The target is a phage-related protein from bacteria, and the sequence used may be a single domain of it. The binding site is mostly helical, with a patch of nonpolar side chains bordered by charged and polar ones. The binder is a 121-residue nanobody (VHH).

Target sequence: MPTLEIEGKQYQARCDFKFERTAEEKYNEKDESGNKQGGLRNVYLGLLEQRSSLYLIRFWDCALSHLKDKKPSVEKIEEALAKVIEDEGAKGAERLYKEAFQAVDQSGFFAVQVKRIWQDFDVLKKEIKQRVGETEAEFLKRKQEREDAKEMMAELEKLRKEMNK

Starting nanobody: QVQLQESGGGLVQAGGSLRLSCAASRSLSSKSEFNWYRQPPGMQRELVATIGDGDLEIYADSVKGRFTISRDRARNTVYLQMNSLKPEDTGVYYCNALDIFPELGIGFDYWGQGTQVTVSS

Here is the predicted structure of the unmutated complex.
Amino acid sequence: MPTLEIEGKQYQARCDFKFERTAEEKYNEKDESGNKQGGLRNVYLGLLEQRSSLYLIRFWDCALSHLKDKKPSVEKIEEALAKVIEDEGAKGAERLYKEAFQAVDQSGFFAVQVKRIWQDFDVLKKEIKQRVGETEAEFLKRKQEREDAKEMMAELEKLRKEMNK
Amino acid sequence: QVQLQESGGGLVQAGGSLRLSCAASRSLSSKSEFNWYRQPPGMQRELVATIGDGDLEIYADSVKGRFTISRDRARNTVYLQMNSLKPEDTGVYYCNALDIFPELGIGFDYWGQGTQVTVSS
């Protein structure tokens, strides 16, 4: 499990129920249709695809939830991550993303949830058909959306392999 | 992973024009949305213009009639044409893209590093 130095003290990430609770309470964002897809899913896929400080902060905010009253503030987590990036540059940022992603992806605790995320993508392999009452223009737009989703799924699979090397 | 690279910022006199560009490192989804934000000195970042699904354009009241957002899908580039510039338009301009995948139930949010626009009186 990765560690982070915050104000001179070493903190170790933990993948547990408190991690999951924080993810669901704070990061279970609605998609365009108003549906919530899962907070753990948000953090996991964000770490994989976006490589942004936002998802590093979300990961550590969740991963330190077992500390309760002793948990560093989000602002202190942000400052600590910024210091690693300032000190180590691009290599430091890369290490932070890989460590956080691997912690979730390879967690025995989240193994079922991670498996389900990837299984949900399998439905995109099914042929789509024009719906009753759907115009050809609407169907072609939905077909393009399916192709967009397949391309992103392939990119995510590629990134997962890269992040686990 | 998408990198956004802004260009076209600089120093210009009031009443002048600038054209900002934002190049994405790959094509985004058919449902993608691009935004221009700006951060004036000492102030919070604010939305300036949006180009979304179906190339629908939305503008902040402060820039309506002066600024135009447009998209070249072949070049994966979004533009902000800024005319009749005022000193109030001074700030760092950020490109933002939201890459949306309804069938996956996800969207990915990307930001450029920003480009400085300075409008002198």
């Amino acid at each position: 499990m990765p560690t982070l130095e915050i104000e001179g003290k070493q903190y170790q990430a933990r993948c547990d129920f408190k991690f999951e609770r924080t993810a669901e309470e704070k990061y279970n964002e609605k998609d365009e249709s108003g549906n919530k897809q899962g907070g753990l899913r948000n953090v996991y896929l964000g770490l994989l695809e976006q490589r942004s400080s936002l998802y590093l902060i979300r990961f550590w905010d969740c991963a330190l939830s077992h500390l309760k009253d002793k948990k560093p503030s989000v602002e202190k987590i942000e400052e600590a991550l910024a210091k690693v990036i300032e000190d180590e540059g691009a290599k430091g940022a890369e290490r932070l993303y890989k460590e956080a992603f691997q912690a979730v992806d390879q967690s025995g605790f989240f193994a079922v949830q991670v498996k389900r995320i990837w299984q949900d993508f399998d439905v995109l392999k099914k042929e789509i058909k024009q719906r009753v009452g759907e115009t050809e223009a609407e169907f072609l737009k939905r077909k393009q959306e399916r192709e967009d989703a397949k391309e992103m799924m392939a990119e995510l699979e590629k990134l997962r392999k890269e992040m686990n090397k | 992973q998408v990198q956004l690279q802004e260009s076209g910022g600089g120093l210009v006199q009031a009443g002048g024009s600038l054209r900002l560009s934002c190049a994405a490192s790959r094509s985004l989804s058919s449902k993608s949305e691009f935004n221009w934000y700006r951060q004036p000195p000492g102030m919070q970042r604010e939305l300036v213009a949006t180009i979304g699904d179906g190339d629908l354009e939305i503008y902040a009241d402060s820039v309506k009639g002066r600024f135009t957002i447009s998209r070249d899908r072949a070049r994966n580039t979004v533009y902000l044409q800024m005319n009749s510039l005022k000193p109030e338009d001074t700030g760092v301009y950020y490109c933002n893209a939201l890459d949306i995948f309804p069938e996956l139930g996800i969207g990915f949010d990307y930001w450029g590093q920003g480009t400085q626009v300075t409008v002198s009186s």

Residues are numbered sequentially along each chain, not by an antibody scheme. All structures and binding effects described here are inferred by computation rather than observed. Each design is made from, and compared with, the best one so far, called the working design. At the start, the nanobody meets the target mainly through its CDR3 and CDR1 loops.

## Design 1: position 101

Phe101→Ala removes a CDR3 ring that rests against target Asp148 and Met152. Our calculations indicate that the change strongly disfavors complex formation. No reliable bound arrangement emerges, probably because a methyl group cannot cover the surface that the ring buries. Phe101 is retained.

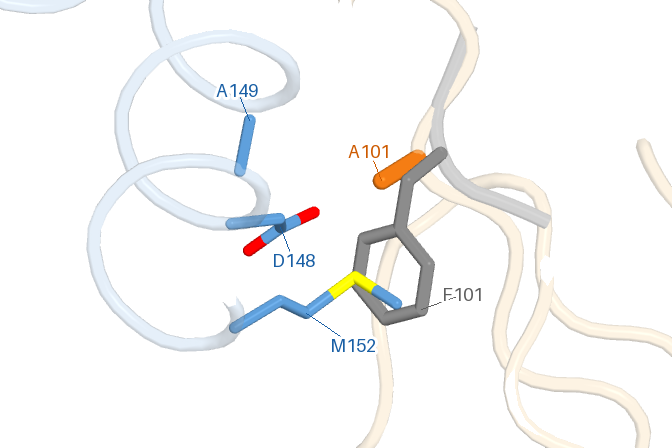
Phe101→Ala near target Asp148, Ala149 and Met152, with the old side chain in gray, the new one in orange and target residues in blue. The close-ups each come from a single predicted structure, whose polar contacts are dashed; a bond that most other predictions lack is treated as absent in the text.

## Design 2: position 106

Ile106→Tyr enlarges a CDR3 side chain that touches target Leu45. On this prediction, the change would make binding much weaker. The variant cannot be placed with confidence, and the longer, rigid phenol may not fit where a compact aliphatic group does. Ile106 stays.

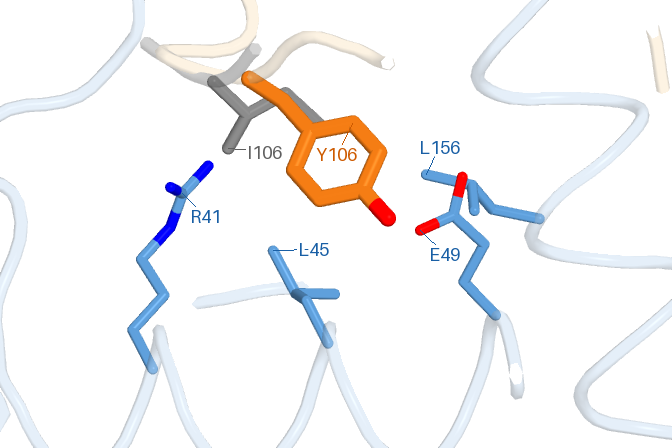
Ile106→Tyr with target Arg41, Leu45, Glu49 and Leu156.

## Design 3: position 104

Leu104→Asn alters a CDR3 residue that nestles among target Phe121, Leu124, Ala149 and Met152 while its backbone hydrogen-bonds to target Arg41. The variant is expected to bind far more weakly than the working design. Its contacts are uncertain, but asparagine is close to leucine in size, which points to the cost of burying a polar amide in a nonpolar pocket. The change is dropped.

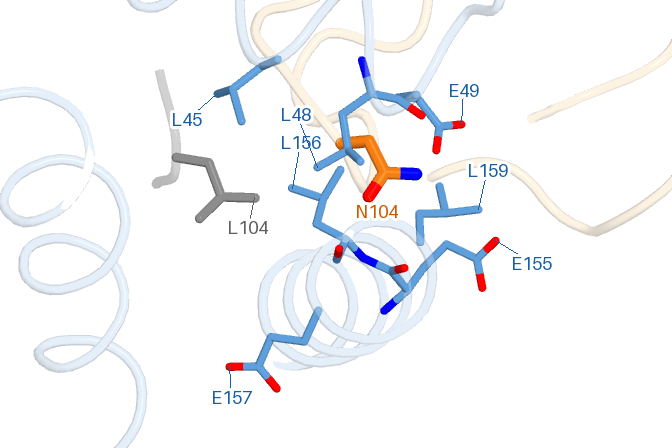
Leu104→Asn overlaid on the working design's pose, with target Leu45, Glu49, Glu155, Leu156 and Leu159.

## Design 4: positions 104, 108 and 110

Leu104→Val/Phe108→Tyr/Tyr110→Asn shortens the same leucine and alters two later CDR3 residues. Phe108 lies against target Leu45, Glu49, Gln50 and Met152, while Tyr110 hydrogen-bonds to Glu49 and touches Gln50. The variant's predicted affinity decreases sharply, and it is set aside. No dependable complex is obtained. Valine may fall short of filling the pocket, although its effect cannot be separated from the others.

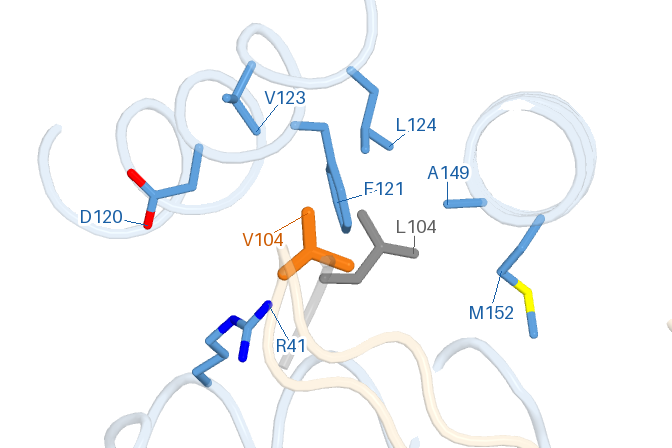
Leu104→Val with target Arg41, Phe121, Leu124, Ala149 and Met152.

## Design 5: positions 26, 30 and 109

Arg26→Tyr/Ser30→Pro/Asp109→Gly involves polar contacts. In CDR1, Arg26 forms a salt bridge with target Glu49, and Ser30 hydrogen-bonds to target Asp148 through both backbone and side chain. In CDR3, the Asp109 backbone bonds to target Gln50. The computed outcome is a greatly destabilized complex, so the working design stands. The new geometry is unresolved. The lost arginine charge, proline's lack of hydrogen-bond donors and glycine's flexibility could each contribute.

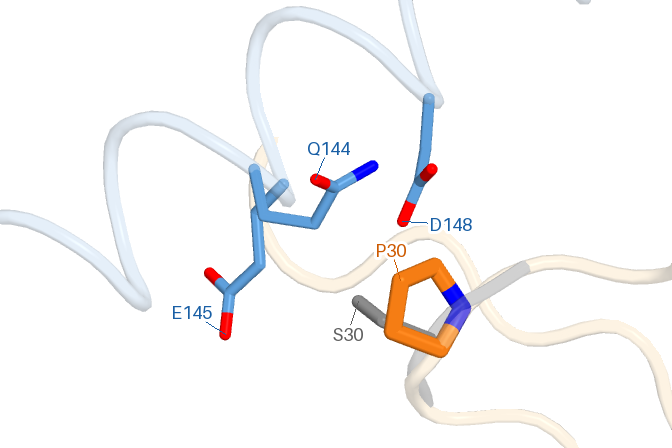
Ser30→Pro overlaid on the working design's pose, with target Gln144, Glu145 and Asp148.

## Design 6: position 31

Lys31→Arg keeps the positive charge of a CDR1 residue that leans on target Glu145. Our calculations indicate that the change favors complex formation. Arg31 preserves that contact and adds a salt bridge to Glu145, plausibly because its guanidinium group reaches farther and pairs well with a carboxylate. This appears to outweigh the nearby positive charge of target Lys141 and the loss of a backbone-to-backbone hydrogen bond between binder Gln1 and target Glu49. The variant becomes the working design.

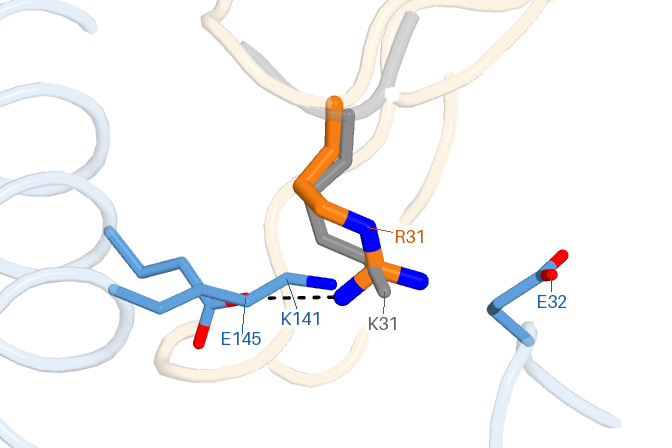
Lys31→Arg with target Glu32, Lys141 and Glu145.

## Design 7: positions 105, 106 and 110

Gly105→Ser/Ile106→Asp/Tyr110→His lies within CDR3. The Gly105 backbone hydrogen-bonds to target Arg41, Ile106 touches target Leu45, and Tyr110 bonds to target Glu49. On this prediction, the changes would make binding much weaker, and none is kept. No clear binding mode is found. A carboxylate beside Leu45 or a strained turn at position 105 might be responsible, but neither is tested alone.

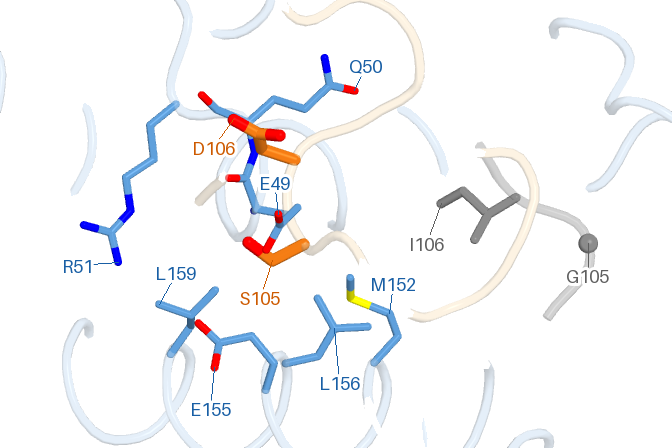
Gly105→Ser/Ile106→Asp overlaid on the working design's pose, with target Glu49, Gln50, Arg51, Met152 and Leu156.

## Design 8: position 104

Leu104→Glu puts a negative charge on the side chain enclosed by target Phe121, Leu124, Ala149 and Met152. The variant is expected to bind far more weakly than the working design. It has no well-defined place on the target. As with asparagine, a polar group would probably shed water without finding partners in the pocket. Leucine remains.

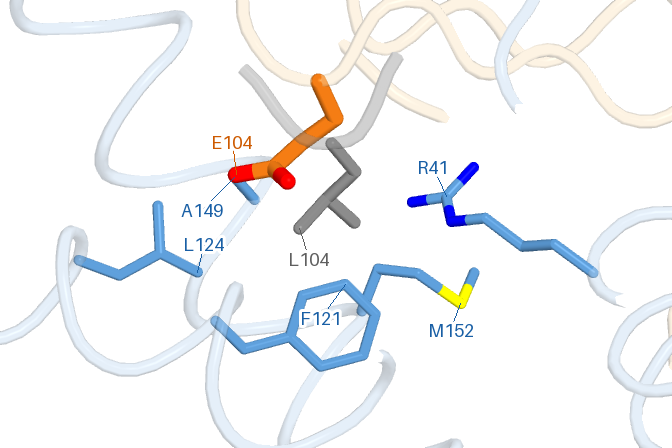
Leu104→Glu overlaid on the working design's pose, with target Arg41, Phe121, Leu124, Ala149 and Met152.

## Design 9: position 104

Leu104→Trp offers the same pocket a large aromatic side chain. The variant's modelled affinity falls steeply, and the change is discarded. New contacts cannot be assigned reliably. Together with the asparagine and glutamate results, this suggests that the pocket selects for size and shape as well as nonpolar character.

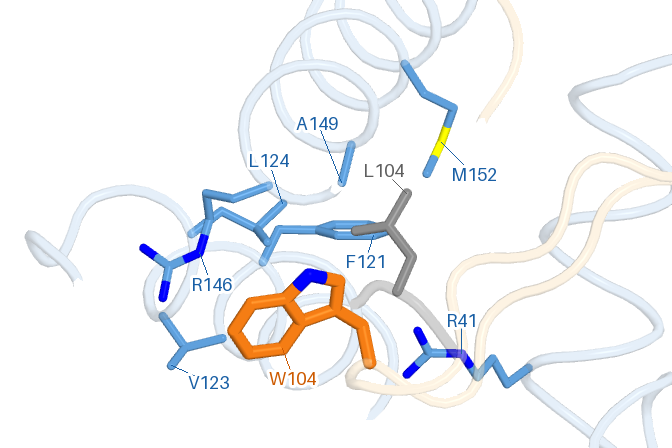
Leu104→Trp with target Phe121, Val123, Leu124, Ala149 and Met152.

## Design 10: position 103

Glu103→Ala trims a CDR3 residue that contacts target Leu124 and forms a salt bridge with target Arg146. The computed outcome is a complex of about the same stability. Ala103 still touches Arg146 but loses the salt bridge and the Leu124 contact, while binder Gln1 regains its backbone-to-backbone bond with target Glu49. The salt bridge may be worth little in competition with water, or the regained bond may compensate. The working design keeps Glu103.

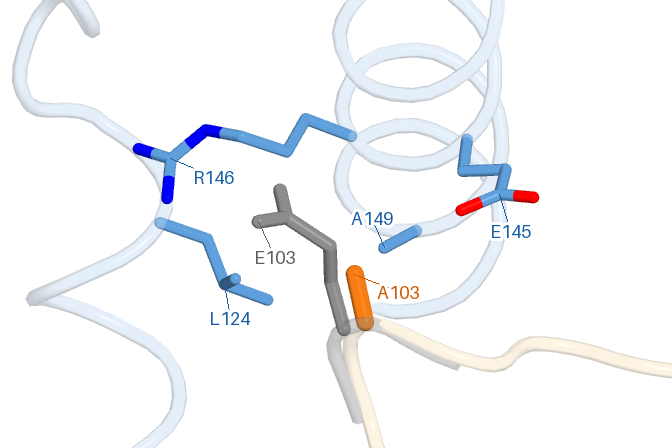
Glu103→Ala with target Leu124, Glu145, Arg146 and Ala149.

## Design 11: positions 102, 103 and 108

Pro102→His/Glu103→Tyr/Phe108→His replaces a CDR3 proline that grazes target Glu145, the glutamate paired with target Arg146, and the ring lying on target Glu49, Gln50 and Met152. Our calculations indicate that the combination strongly disfavors complex formation, so it is not adopted. With no trustworthy structure, the cause is open. Losing proline could loosen the loop, and histidine may be too polar to stand in for Phe108.

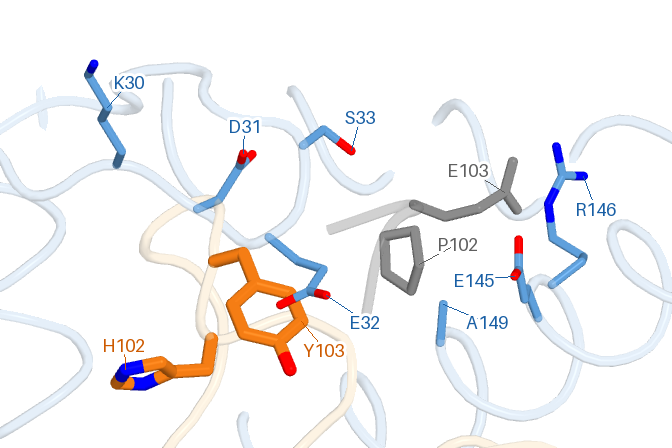
Pro102→His/Glu103→Tyr overlaid on the working design's pose, with target Asp31, Glu32, Glu145, Arg146 and Ala149.

## Design 12: positions 101, 103 and 109

Phe101→Tyr/Glu103→Pro/Asp109→Glu alters the ring on target Asp148 and Met152, the partner of target Arg146, and the residue whose backbone bonds to target Gln50. On this prediction, binding would be much weaker, and the working design is unchanged. The variant's placement is uncertain. Because alanine is tolerated at 103, the lost charge is a less likely cause than proline's backbone constraint or either of the other changes.

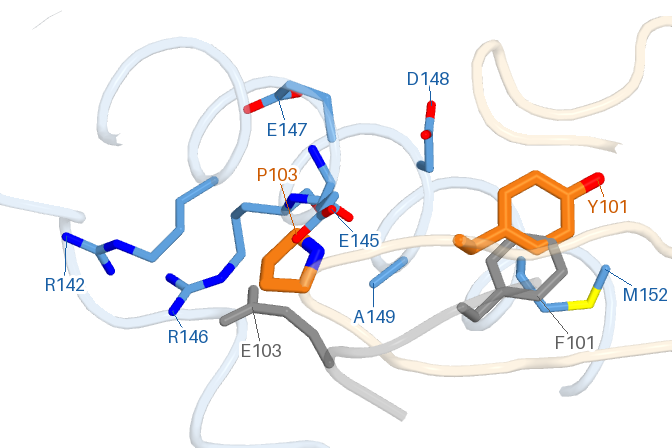
Phe101→Tyr/Glu103→Pro overlaid on the working design's pose, with target Glu145, Arg146, Asp148, Ala149 and Met152.

## Design 13: positions 26, 102 and 109

Arg26→Tyr/Pro102→Ala/Asp109→Glu replaces the arginine paired with target Glu49, the proline skimming target Glu145 and the aspartate beside target Gln50. The variant is expected to bind far more weakly than the working design and is dropped. It yields no convincing complex. Arg26→Tyr and Asp109→Glu each occur in another poorly performing design, but always with other changes, so neither can be singled out.

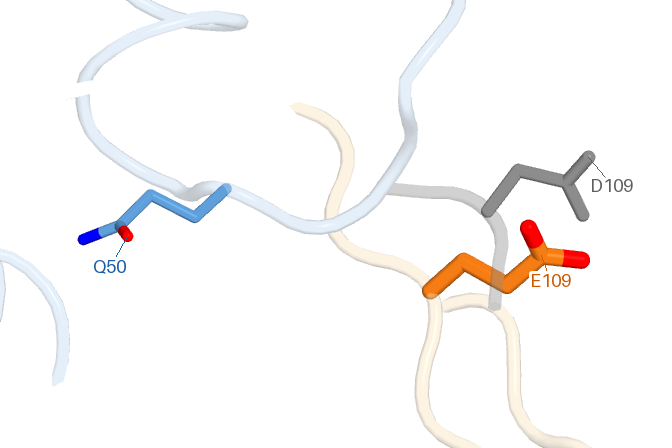
Asp109→Glu with target Gln50.

## Design 14: positions 101, 108 and 110

Phe101→His/Phe108→Asn/Tyr110→Arg makes three CDR3 positions more polar. Both phenylalanines contact target Met152, and Tyr110 hydrogen-bonds to target Glu49. The variant's predicted affinity decreases greatly, and the original residues stay. Its interface cannot be defined, but loss of nonpolar cover around Met152 is a reasonable explanation.

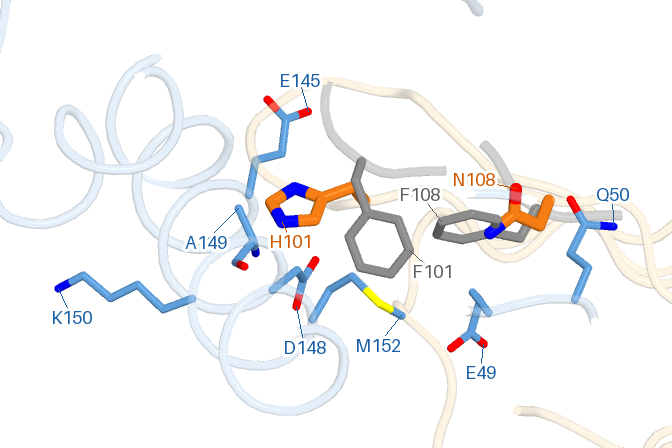
Phe101→His/Phe108→Asn overlaid on the working design's pose, with target Glu49, Gln50, Asp148, Ala149 and Met152.

## Design 15: positions 34, 99 and 109

Phe34→Met/Asp99→Asn/Asp109→Gln alters a CDR1 residue with no persistent target contact and neutralizes two CDR3 aspartates. Asp99 only brushes target Met152, and Asp109 bonds to target Gln50 through its backbone. The computed outcome is a more stable complex, and the variant becomes the working design.

The new residues meet the target just as the old ones do, so their contacts do not explain the gain. Elsewhere, binder Arg26 moves its salt bridge from target Glu49 to Glu155. Less negative charge may suit this acid-rich site, or Met34 may adjust how the loops sit, but no single change can be credited.

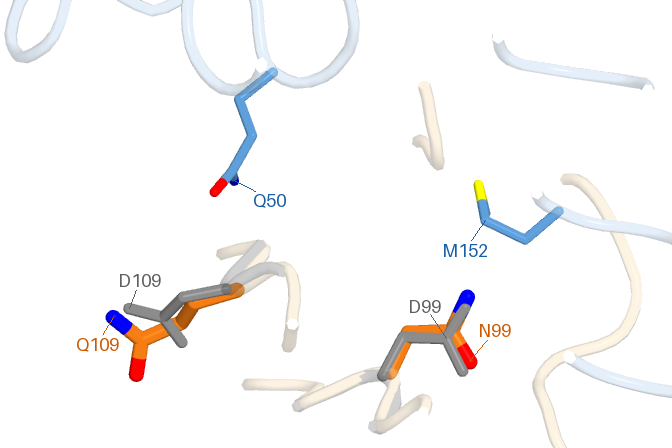
Asp99→Asn/Asp109→Gln with target Gln50 and Met152.

## Design 16: positions 29, 100 and 101

Ser29→Asp/Ile100→Asn/Phe101→Ile spans CDR1 and CDR3. Ser29 touches target Asp148, Ile100 touches target Glu32, and Phe101 covers target Asp148 and Met152. Our calculations indicate that the changes strongly disfavor complex formation, and they are not kept. No reliable bound structure results. Repulsion between the new aspartate and target Asp148 is one possible cause, and loss of the flat ring at 101 is another.

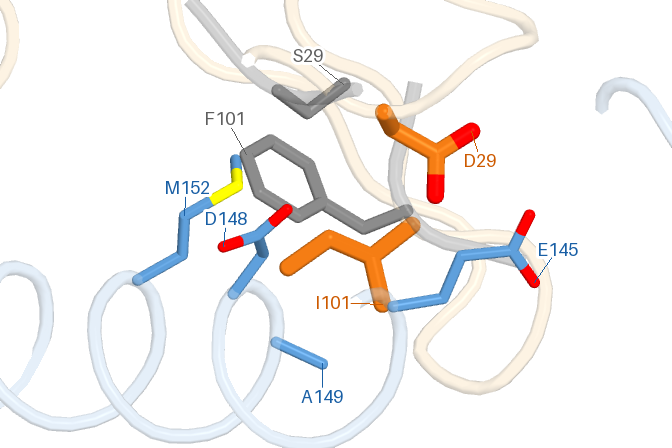
Ser29→Asp/Phe101→Ile with target Glu145, Asp148, Ala149 and Met152.

## The resulting nanobody

The best overall is design 15, which carries Lys31→Arg/Phe34→Met/Asp99→Asn/Asp109→Gln. It is predicted to bind far better than the starting nanobody, although confidence in its modelled interface is only moderate.

Final sequence: QVQLQESGGGLVQAGGSLRLSCAASRSLSSRSEMNWYRQPPGMQRELVATIGDGDLEIYADSVKGRFTISRDRARNTVYLQMNSLKPEDTGVYYCNALNIFPELGIGFQYWGQGTQVTVSS

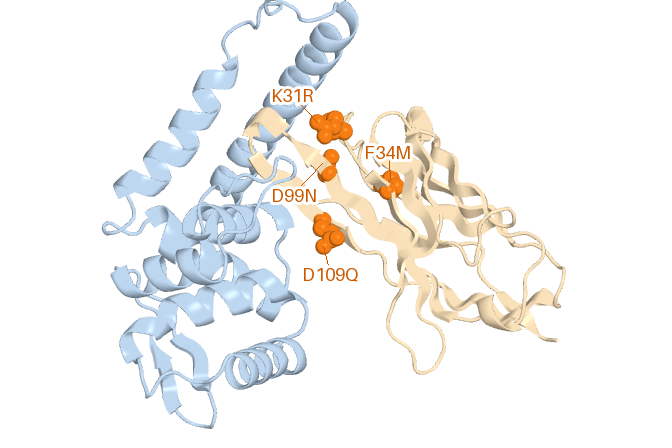
The final complex, with the target in pale blue, the binder in pale orange and side chains that differ from the start as orange spheres.

The predictions favor a binder that brings a nonpolar CDR3 to the surface around target Met152. The clearest preferences are leucine at 104, in the pocket with target Phe121, Leu124 and Ala149, and phenylalanine at 101. Isoleucine is preferred to tyrosine at 106, although its contact with target Leu45 is not evident in the final model. Gly105, Phe108 and Tyr110 also appear worth keeping, on evidence from combined changes only.

Around this core, the predictions favor arginine at 31 to pair with target Glu145, and neutral amides at 99 and 109 in combination with Met34. Binder Arg26, Ser30 and Asp53 supply polar contacts to target Glu155, Asp148 and Lys141, respectively, while position 103 accepts either glutamate or alanine. The calculations argue against polar or bulky residues at 104 and against removing the ring at 101. More tentatively, they discourage polar replacements at 108, new prolines in the contacting loops and added negative charge near the target's acidic residues.